# Nanobody replacements at a helical site on a DUF1840 protein

The site on this DUF1840 domain-containing protein from Burkholderiales posed a problem of mixed chemistry. Its mostly helical surface interleaved aliphatic side chains with histidines and charged groups, so a binder had to cover nonpolar patches while compensating polar neighbors for the water they lost.

Target sequence: MLYRFKSQASADVVMLEPSARHLLEIIGKRPGAPGVITVDQMPAAISALEAAVASEAKMANHGNHDAHAVEDHDARAEQEHVSLHQRVTPLLHMLKESHGEGKDIVWGT

Starting nanobody (VHH): QLQLVESGGGLVQAGGSMRLSCAASRNVTSYDVGWHRQAPGKQRELVAKIFGRVTEYADSVKGRFTISRDNTKNTVYLQMNSLKVEDTAVYYCAAGDFSDEWDYWGQGTQVTVSS

Predicted complex (target, then binder):
Amino acid sequence: MLYRFKSQASADVVMLEPSARHLLEIIGKRPGAPGVITVDQMPAAISALEAAVASEAKMANHGNHDAHAVEDHDARAEQEHVSLHQRVTPLLHMLKESHGEGKDIVWGT
Amino acid sequence: QLQLVESGGGLVQAGGSMRLSCAASRNVTSYDVGWHRQAPGKQRELVAKIFGRVTEYADSVKGRFTISRDNTKNTVYLQMNSLKVEDTAVYYCAAGDFSDEWDYWGQGTQVTVSS
């Protein structure tokens, strides 16, 4: 299922439900329901997303902490990890643009 | 590629005013845009930034400098009032996707404040 975020200030931002759910939880919005980010709420939403990205970057600035002697040759966990930084950027841009233009962001199924 | 071009620098007497312009090659309303300065022998410092409708200033310029944006012209301004000799520096416009991540820089414009 896809979430579609809309603002009169910008093009739509579309993402898969797991990503949208995660970002909405960071902002403090209820996932799985139609909703709005009002203009007044946008500075806090921007701050929350940027703080979450900074926190992920801090954790990613580590080594591998699984103290296992064996990395398997081909026991690949094919994990295409899209970083939080990458997932946040389109919505972050929409937030900054919408705040500057005084337009709410909405979404619904 | 976002390109930034500063203009408006020059010589001004202390107590005077000057406005810098940063012309962007495209719309910058989705970016953090900031003015930075580098005085001789000093590190470059952020002076003012704007994202959305939010503006932030270094303590040393608060109340004297104003950052603003004209989205119809893709231009960000720095209005500098009550200039002091210590405001003498090369001023740079920069933009980025995230706070403190300045990915795009202009060439700089010299501001010289004489006593």
């Amino acid at each position: 299922m896809l979430y579609r975020f809309k603002s009169q200030a910008s093009a739509d931002v579309v993402m898969l439900e797991p990503s949208a759910r995660h970002l909405l939880e960071i902002i403090g919005k209820r996932p799985g329901a139609p909703g709005v980010i009002t203009v007044d709420q946008m500075p806090a939403a921007i701050s929350a997303l940027e703080a979450a990205v900074a926190s992920e970057a801090k954790m990613a600035n580590h080594g591998n902490h699984d103290a296992h002697a064996v990395e398997d040759h081909d026991a690949r966990a094919e994990q295409e990890h899209v970083s939080l930084h990458q997932r946040v950027t389109p919505l972050l841009h929409m937030l900054k643009e919408s705040h500057g233009e005084g337009k709410d962001i909405v979404w619904g199924t | 590629q976002l390109q930034l071009v500063e203009s408006g620098g020059g010589l001004v007497q202390a107590g005077g005013s000057m406005r810098l312009s940063c012309a962007a090659s495209r719309n910058v309303t989705s970016y953090d845009v900031g003015w930075h300065r580098q005085a001789p022998g000093k590190q470059r410092e952020l002076v003012a930034k704007i994202f959305g409708r939010v503006t932030e200033y270094a303590d040393s310029v608060k109340g004297r400098f104003t950052i603003s944006r004209d989205n119809t012209k893709n231009t960000v301004y720095l209005q500098m009032n009550s200039l002091k000799v210590e405001d003498t520096a090369v001023y740079y416009c920069a933009a980025g996707d995230f706070s403190d991540e300045w990915d795009y820089w202009g060439q700089g414009t010299q501001v010289t404040v004489s006593s």

Every structure and outcome here was a prediction, with no affinity measurement behind it. Residues are numbered sequentially along each chain, not by an antibody scheme. Each design was made from the template, meaning the best sequence up to that point. The first template was the starting nanobody, which could not be placed reliably on the target.

## 1. R53W

The CDR2 replacement R53W scored below the starting nanobody. It exchanged a flexible, positively charged side chain for a bulky indole. Neither sequence had a dependable binding mode, so contacts could not explain the difference.

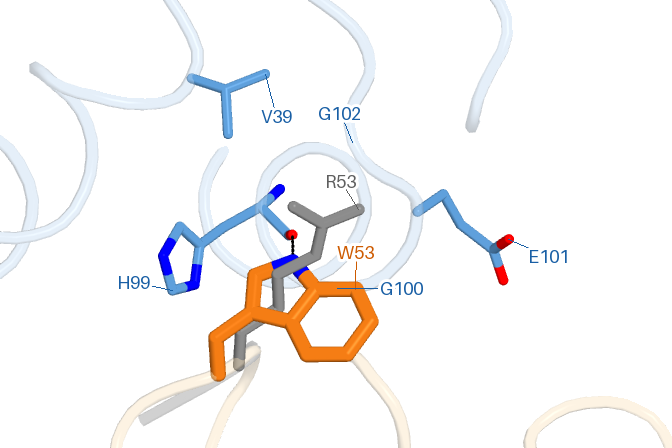
R53W is shown with the old side chain in gray, the new one in orange, and target Val39, His99, Gly100, Glu101 and Gly102 in blue. In every panel, a dashed line is a polar contact in that particular model; only those that persist from model to model count as bonds in the text.

## 2. V54A

Predicted affinity was lower with V54A, at the next position in CDR2. Alanine removed valine's branched methyl groups, but the placement was uncertain before and after, leaving the structural cause unknown.

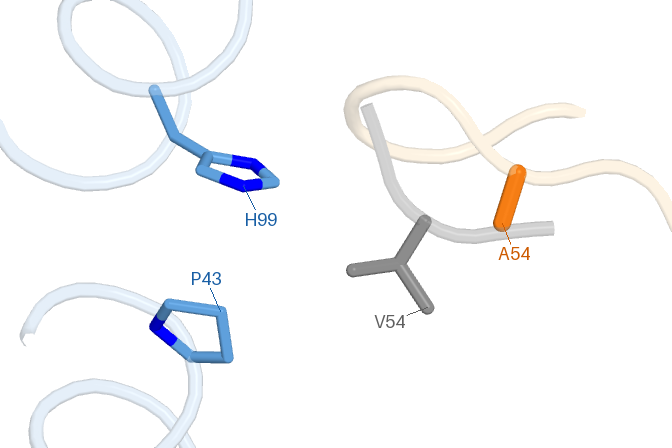
V54A is shown with target Pro43 and His99.

## 3. F98N

In CDR3, F98N was disfavored by the calculation. A small polar amide offered less nonpolar surface than the phenyl ring, which may have mattered, although neither model was reliable enough to identify a partner. The starting sequence remained the template.

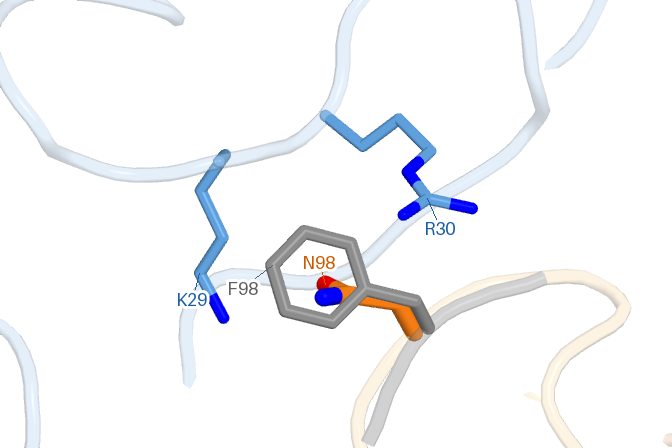
F98N is shown with target Lys29 and Arg30, the old binder laid onto the new pose.

## 4. F51W

F51W, in CDR2, produced a large predicted gain. With Phe51 the nanobody had no settled position, whereas with Trp51 it adopted a defined pose, the indole resting against target Pro43, Ile46 and His99. The larger ring system probably spanned this patch better, offering a broad face to the proline, the aliphatic chain and the imidazole. This design became the template.

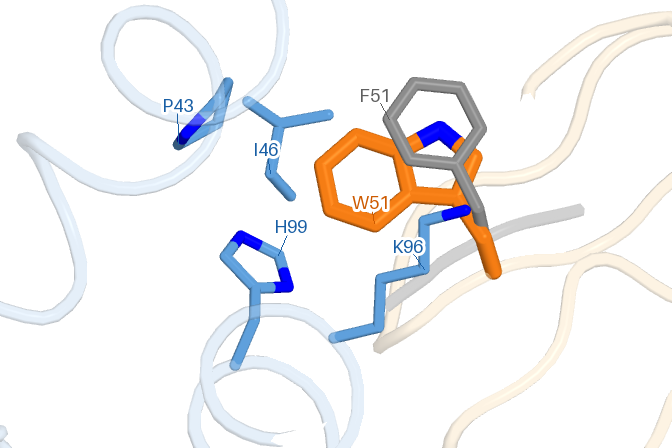
F51W is shown with target Pro43, Ile46, Lys96 and His99.

## 5. E101L

Predicted binding was sharply reduced by E101L in CDR3. The binder's Glu101 had formed a hydrogen bond to target His85, while leucine found no consistent partner. A carboxylate can accept a hydrogen bond from an imidazole and a hydrocarbon cannot, which suggested that this polar contact was valuable. Glutamate stayed.

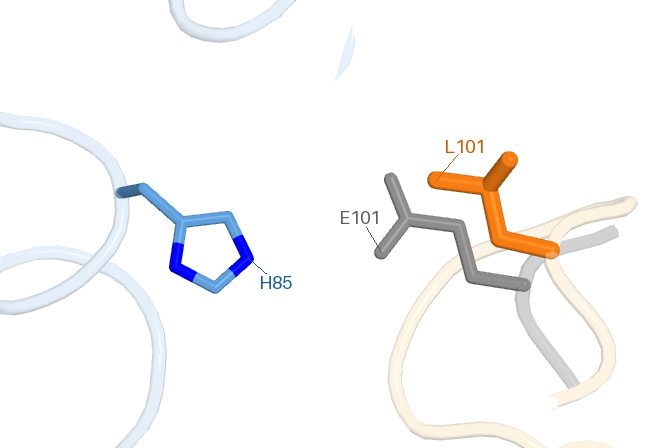
The binder's E101L replacement is shown with target His85.

## 6. R53Y

R53Y scored far below the template. Arg53 of CDR2 had lain against target His99 and Gly100, making a backbone hydrogen bond to His99 and also bonding to the backbone of Gly100. With tyrosine the complex was no longer well defined. Arginine's reach and hydrogen-bond donors probably suited the exposed backbone at this helix end better than a rigid ring, in keeping with the earlier result for tryptophan.

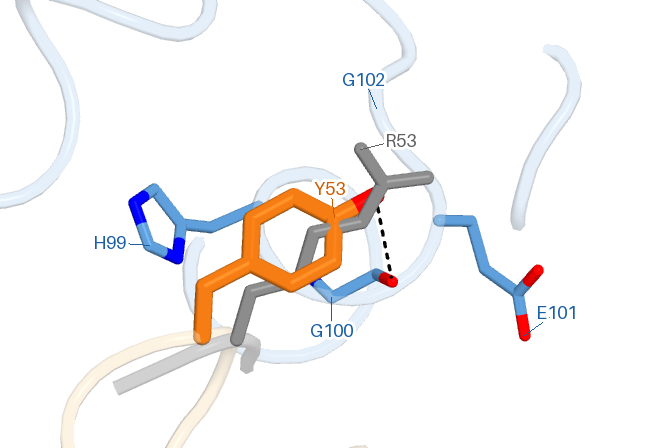
R53Y is shown with target His99, Gly100, Glu101 and Gly102.

## 7. S99G

The CDR3 replacement S99G gave a large predicted loss. Ser99 had engaged target Glu50 through both backbone and side-chain hydrogen bonds, and the glycine design could not be positioned with confidence. Glycine removed the hydroxyl and would also have allowed the loop more freedom, and either effect could have contributed.

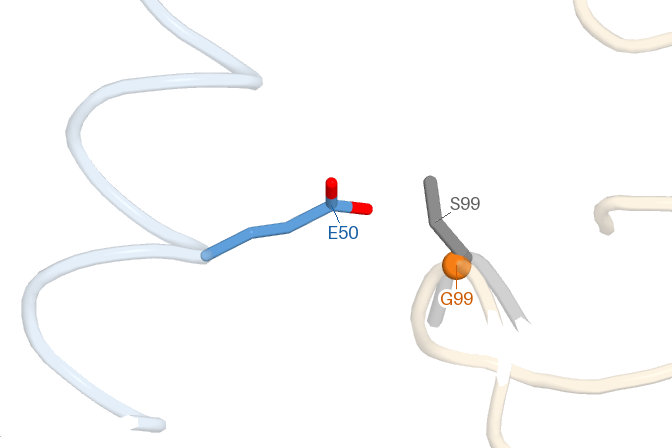
S99G is shown with target Glu50.

## 8. S99T

S99T lowered predicted affinity, though less than glycine had. Threonine preserved the backbone and side-chain hydrogen bonds to target Glu50. Elsewhere, binder Ser30 gained a hydrogen bond to target His93, while binder Glu101 lost its bond to target His85. The added methyl group may have shifted CDR3 enough to make that unfavorable exchange, and the template kept serine.

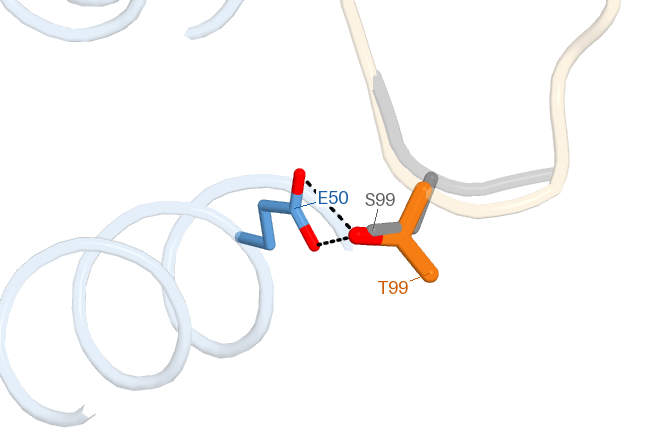
S99T is shown with target Glu50.

## 9. V54Y

The calculation disfavored V54Y. Val54 of CDR2 had only grazed target His99, and tyrosine did no more despite its size. The ring thus gained no useful contact, but these marginal interactions did not explain why the design fell behind.

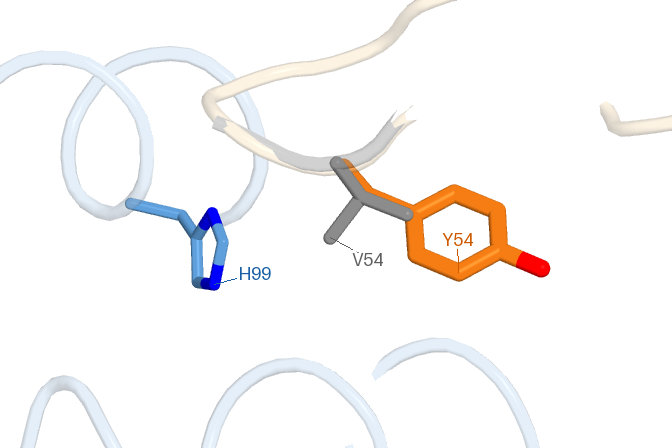
V54Y is shown with target His99.

## 10. S30H/W51I/R53S

Predicted affinity was much lower for S30H/W51I/R53S, which spanned CDR1 and CDR2. In the template, Ser30 had touched target His93, Trp51 had covered target Pro43, Ile46 and His99, and Arg53 had held the helix end. The new design had no credible pose. Shrinking both large CDR2 side chains was a plausible cause, but the effects of the three replacements could not be separated.

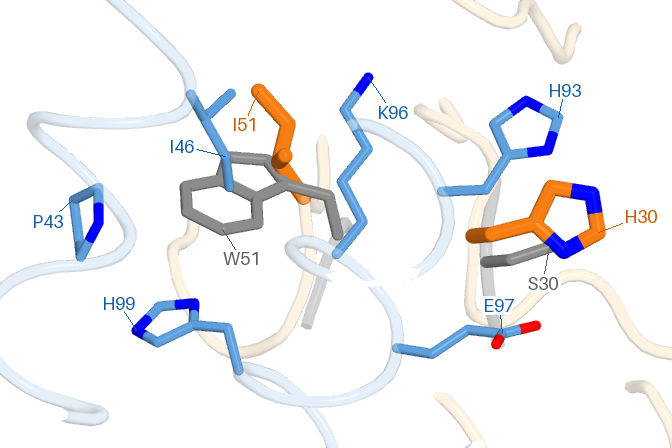
W51I and S30H are shown with target Pro43, Ile46, His93, Lys96, Glu97 and His99.

## 11. T29R

Predicted binding was greatly improved by T29R in CDR1. Thr29 had hydrogen-bonded to target Glu97. Arginine instead lay along that glutamate and reached the backbone of Ala9, in a target loop, to make a hydrogen bond. Its length and positive charge probably suited an acidic edge formed by target Glu97 and Glu101. The template now carried T29R/F51W.

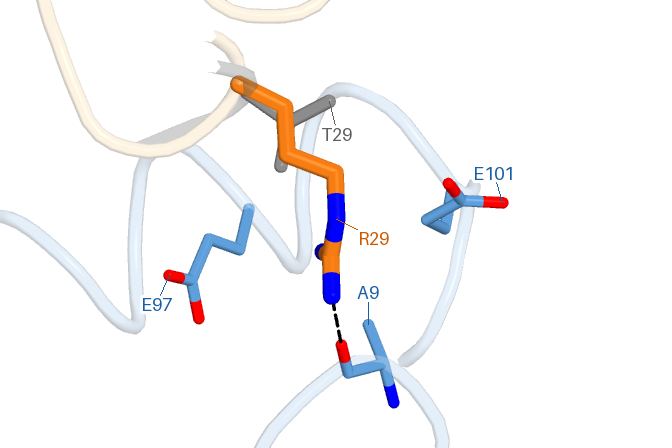
T29R is shown with target Ala9, Glu97 and Glu101.

## 12. G96S/F98L/S99Y

The CDR3 combination G96S/F98L/S99Y was strongly disfavored by the calculation. Binder Gly96 had only brushed target Lys96, but Phe98 had nestled among target Glu50, Val53, His85, Val88 and Leu92, and Ser99 had bonded to Glu50. No reliable arrangement survived the replacements. Tyrosine may have been too large for the serine's place, or leucine a poor substitute for the ring, and an effect of losing glycine could not be excluded.

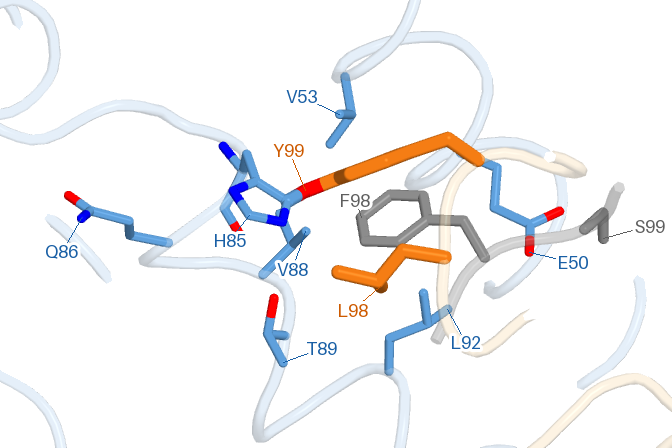
F98L and S99Y are shown with target Glu50, Val53, His85, Gln86, Val88, Thr89 and Leu92.

## 13. D32T/D97V/F98H

D32T/D97V/F98H scored above the template. In CDR1, the salt bridge from Asp32 to target Lys96 became a hydrogen bond from threonine. In CDR3, Asp97 had touched target Thr89 and hydrogen-bonded to His93, whereas valine packed against Leu92 and His93 and kept the backbone bond to Lys96. His98 retained phenylalanine's contacts with target His85 and Leu92, gave up those with Glu50, Val53 and Val88, and added hydrogen bonds to Thr89 and the His85 backbone.

Other binder residues adjusted too. Ser30 gained backbone and side-chain hydrogen bonds to target His93, binder Glu101 settled against target His85, and Arg29 lost its bond to target Ala9. Valine plausibly suited the nonpolar surface and histidine its polar border, but no single replacement could take the credit. All three entered the template.

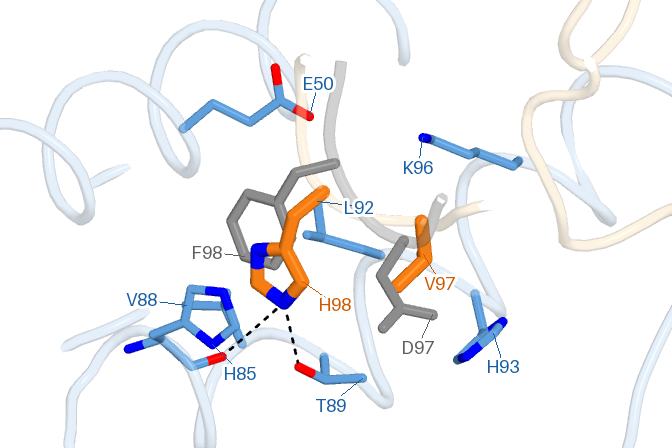
F98H and D97V are shown with target Glu50, His85, Val88, Thr89, Leu92, His93 and Lys96.

## 14. S30V

A large predicted loss followed S30V in CDR1. Ser30 had fitted against target His93 and Glu97, bonding to the histidine through its backbone and its hydroxyl. With valine, the binding mode became uncertain. The branched hydrocarbon could not replace the hydroxyl's hydrogen bond and may also have prevented the backbone from approaching closely.

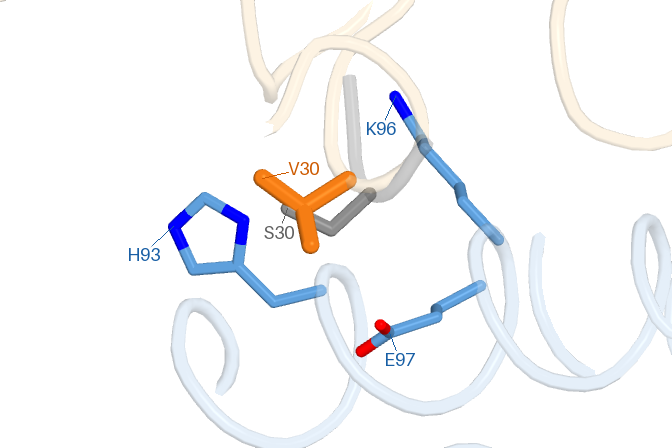
S30V is shown with target His93, Lys96 and Glu97.

## 15. T32S/V97Y/S99N

With T32S/V97Y/S99N, predicted affinity fell far below that of the template. Thr32 had hydrogen-bonded to target Lys96, Val97 had sat against target Leu92 and His93, and Ser99 had by this stage bonded to target Glu50 through its backbone alone. The new design could not be placed convincingly. Crowding by the larger CDR3 side chains was a reasonable inference, though the individual contributions were unresolved.

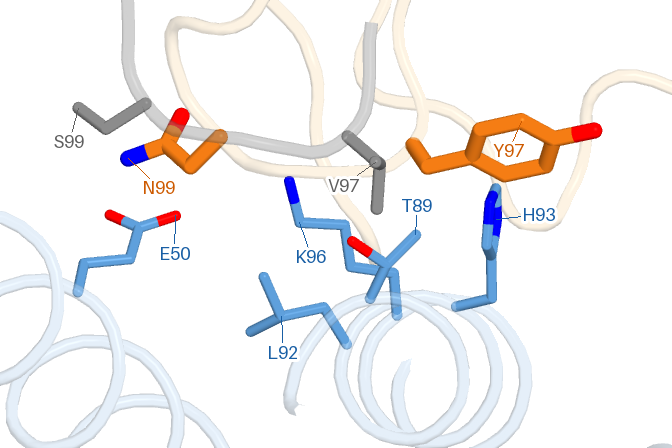
V97Y and S99N are shown with target Glu50, Thr89, Leu92, His93 and Lys96, the variant laid onto the earlier design's pose.

## 16. W51N

W51N greatly reduced predicted binding. The CDR2 indole had contacted target Pro43, Ile46, Lys96 and His99, and with asparagine the defined pose disappeared. A short polar amide presumably left this largely nonpolar patch uncovered. Since phenylalanine had also fared much worse than tryptophan, the position appeared to need the indole's breadth as well as its aromatic character.

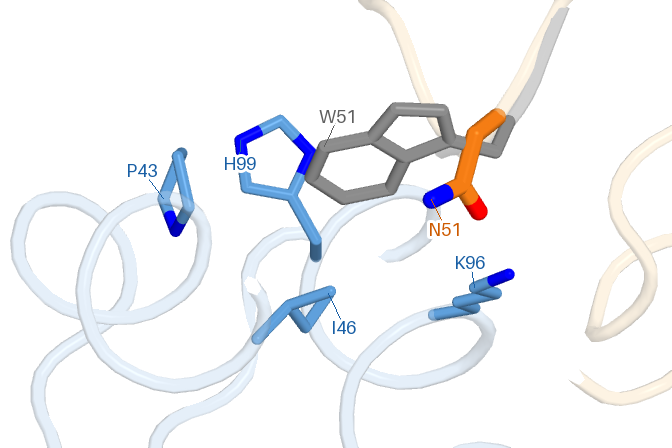
W51N is shown with target Pro43, Ile46, Lys96 and His99, the variant laid onto the earlier design's pose.

## The resulting nanobody and the site's preferences

The best sequence was design 13, which carried T29R/D32T/F51W/D97V/F98H. It scored far above the starting nanobody and had a confidently modelled interface.

Final sequence: QLQLVESGGGLVQAGGSMRLSCAASRNVRSYTVGWHRQAPGKQRELVAKIWGRVTEYADSVKGRFTISRDNTKNTVYLQMNSLKVEDTAVYYCAAGVHSDEWDYWGQGTQVTVSS

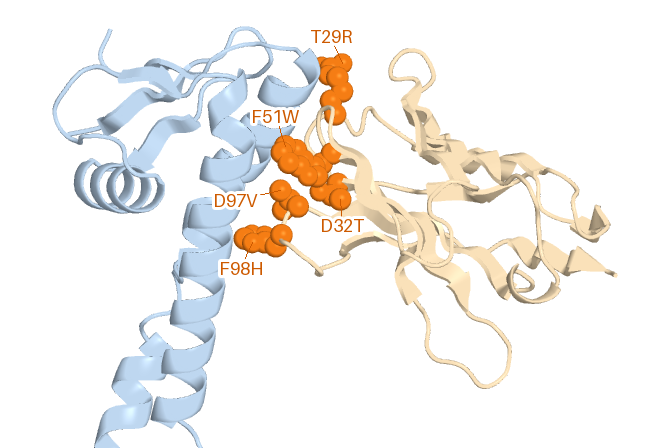
The whole final complex is shown with the target in pale blue, the binder in pale orange, and side chains that differ from the start as orange spheres.

In CDR2, the predictions favored tryptophan at position 51 over target Pro43, Ile46, Lys96 and His99, with arginine at 53 to hydrogen-bond to the helix end. In CDR1, they favored a long cation at 29, where arginine formed salt bridges with target Glu97 and Glu101 in the final model, and a small hydroxyl side chain at 30 against target His93.

In CDR3, the calculation preferred serine at 99 beside target Glu50 and glutamate at 101 as an acceptor for target His85. It also favored a compact hydrophobe at 97 and a hydrogen-bonding ring at 98, together with threonine at CDR1 position 32 facing target Lys96, although those three were supported only as a set.

The predictions argued against shrinking binder position 51, placing aromatic rings at 53, or putting hydrocarbons in place of the polar groups at 30 and 101. Neither a smaller nor a larger side chain helped at 54, and at 99 even the conservative step from serine to threonine carried a predicted cost.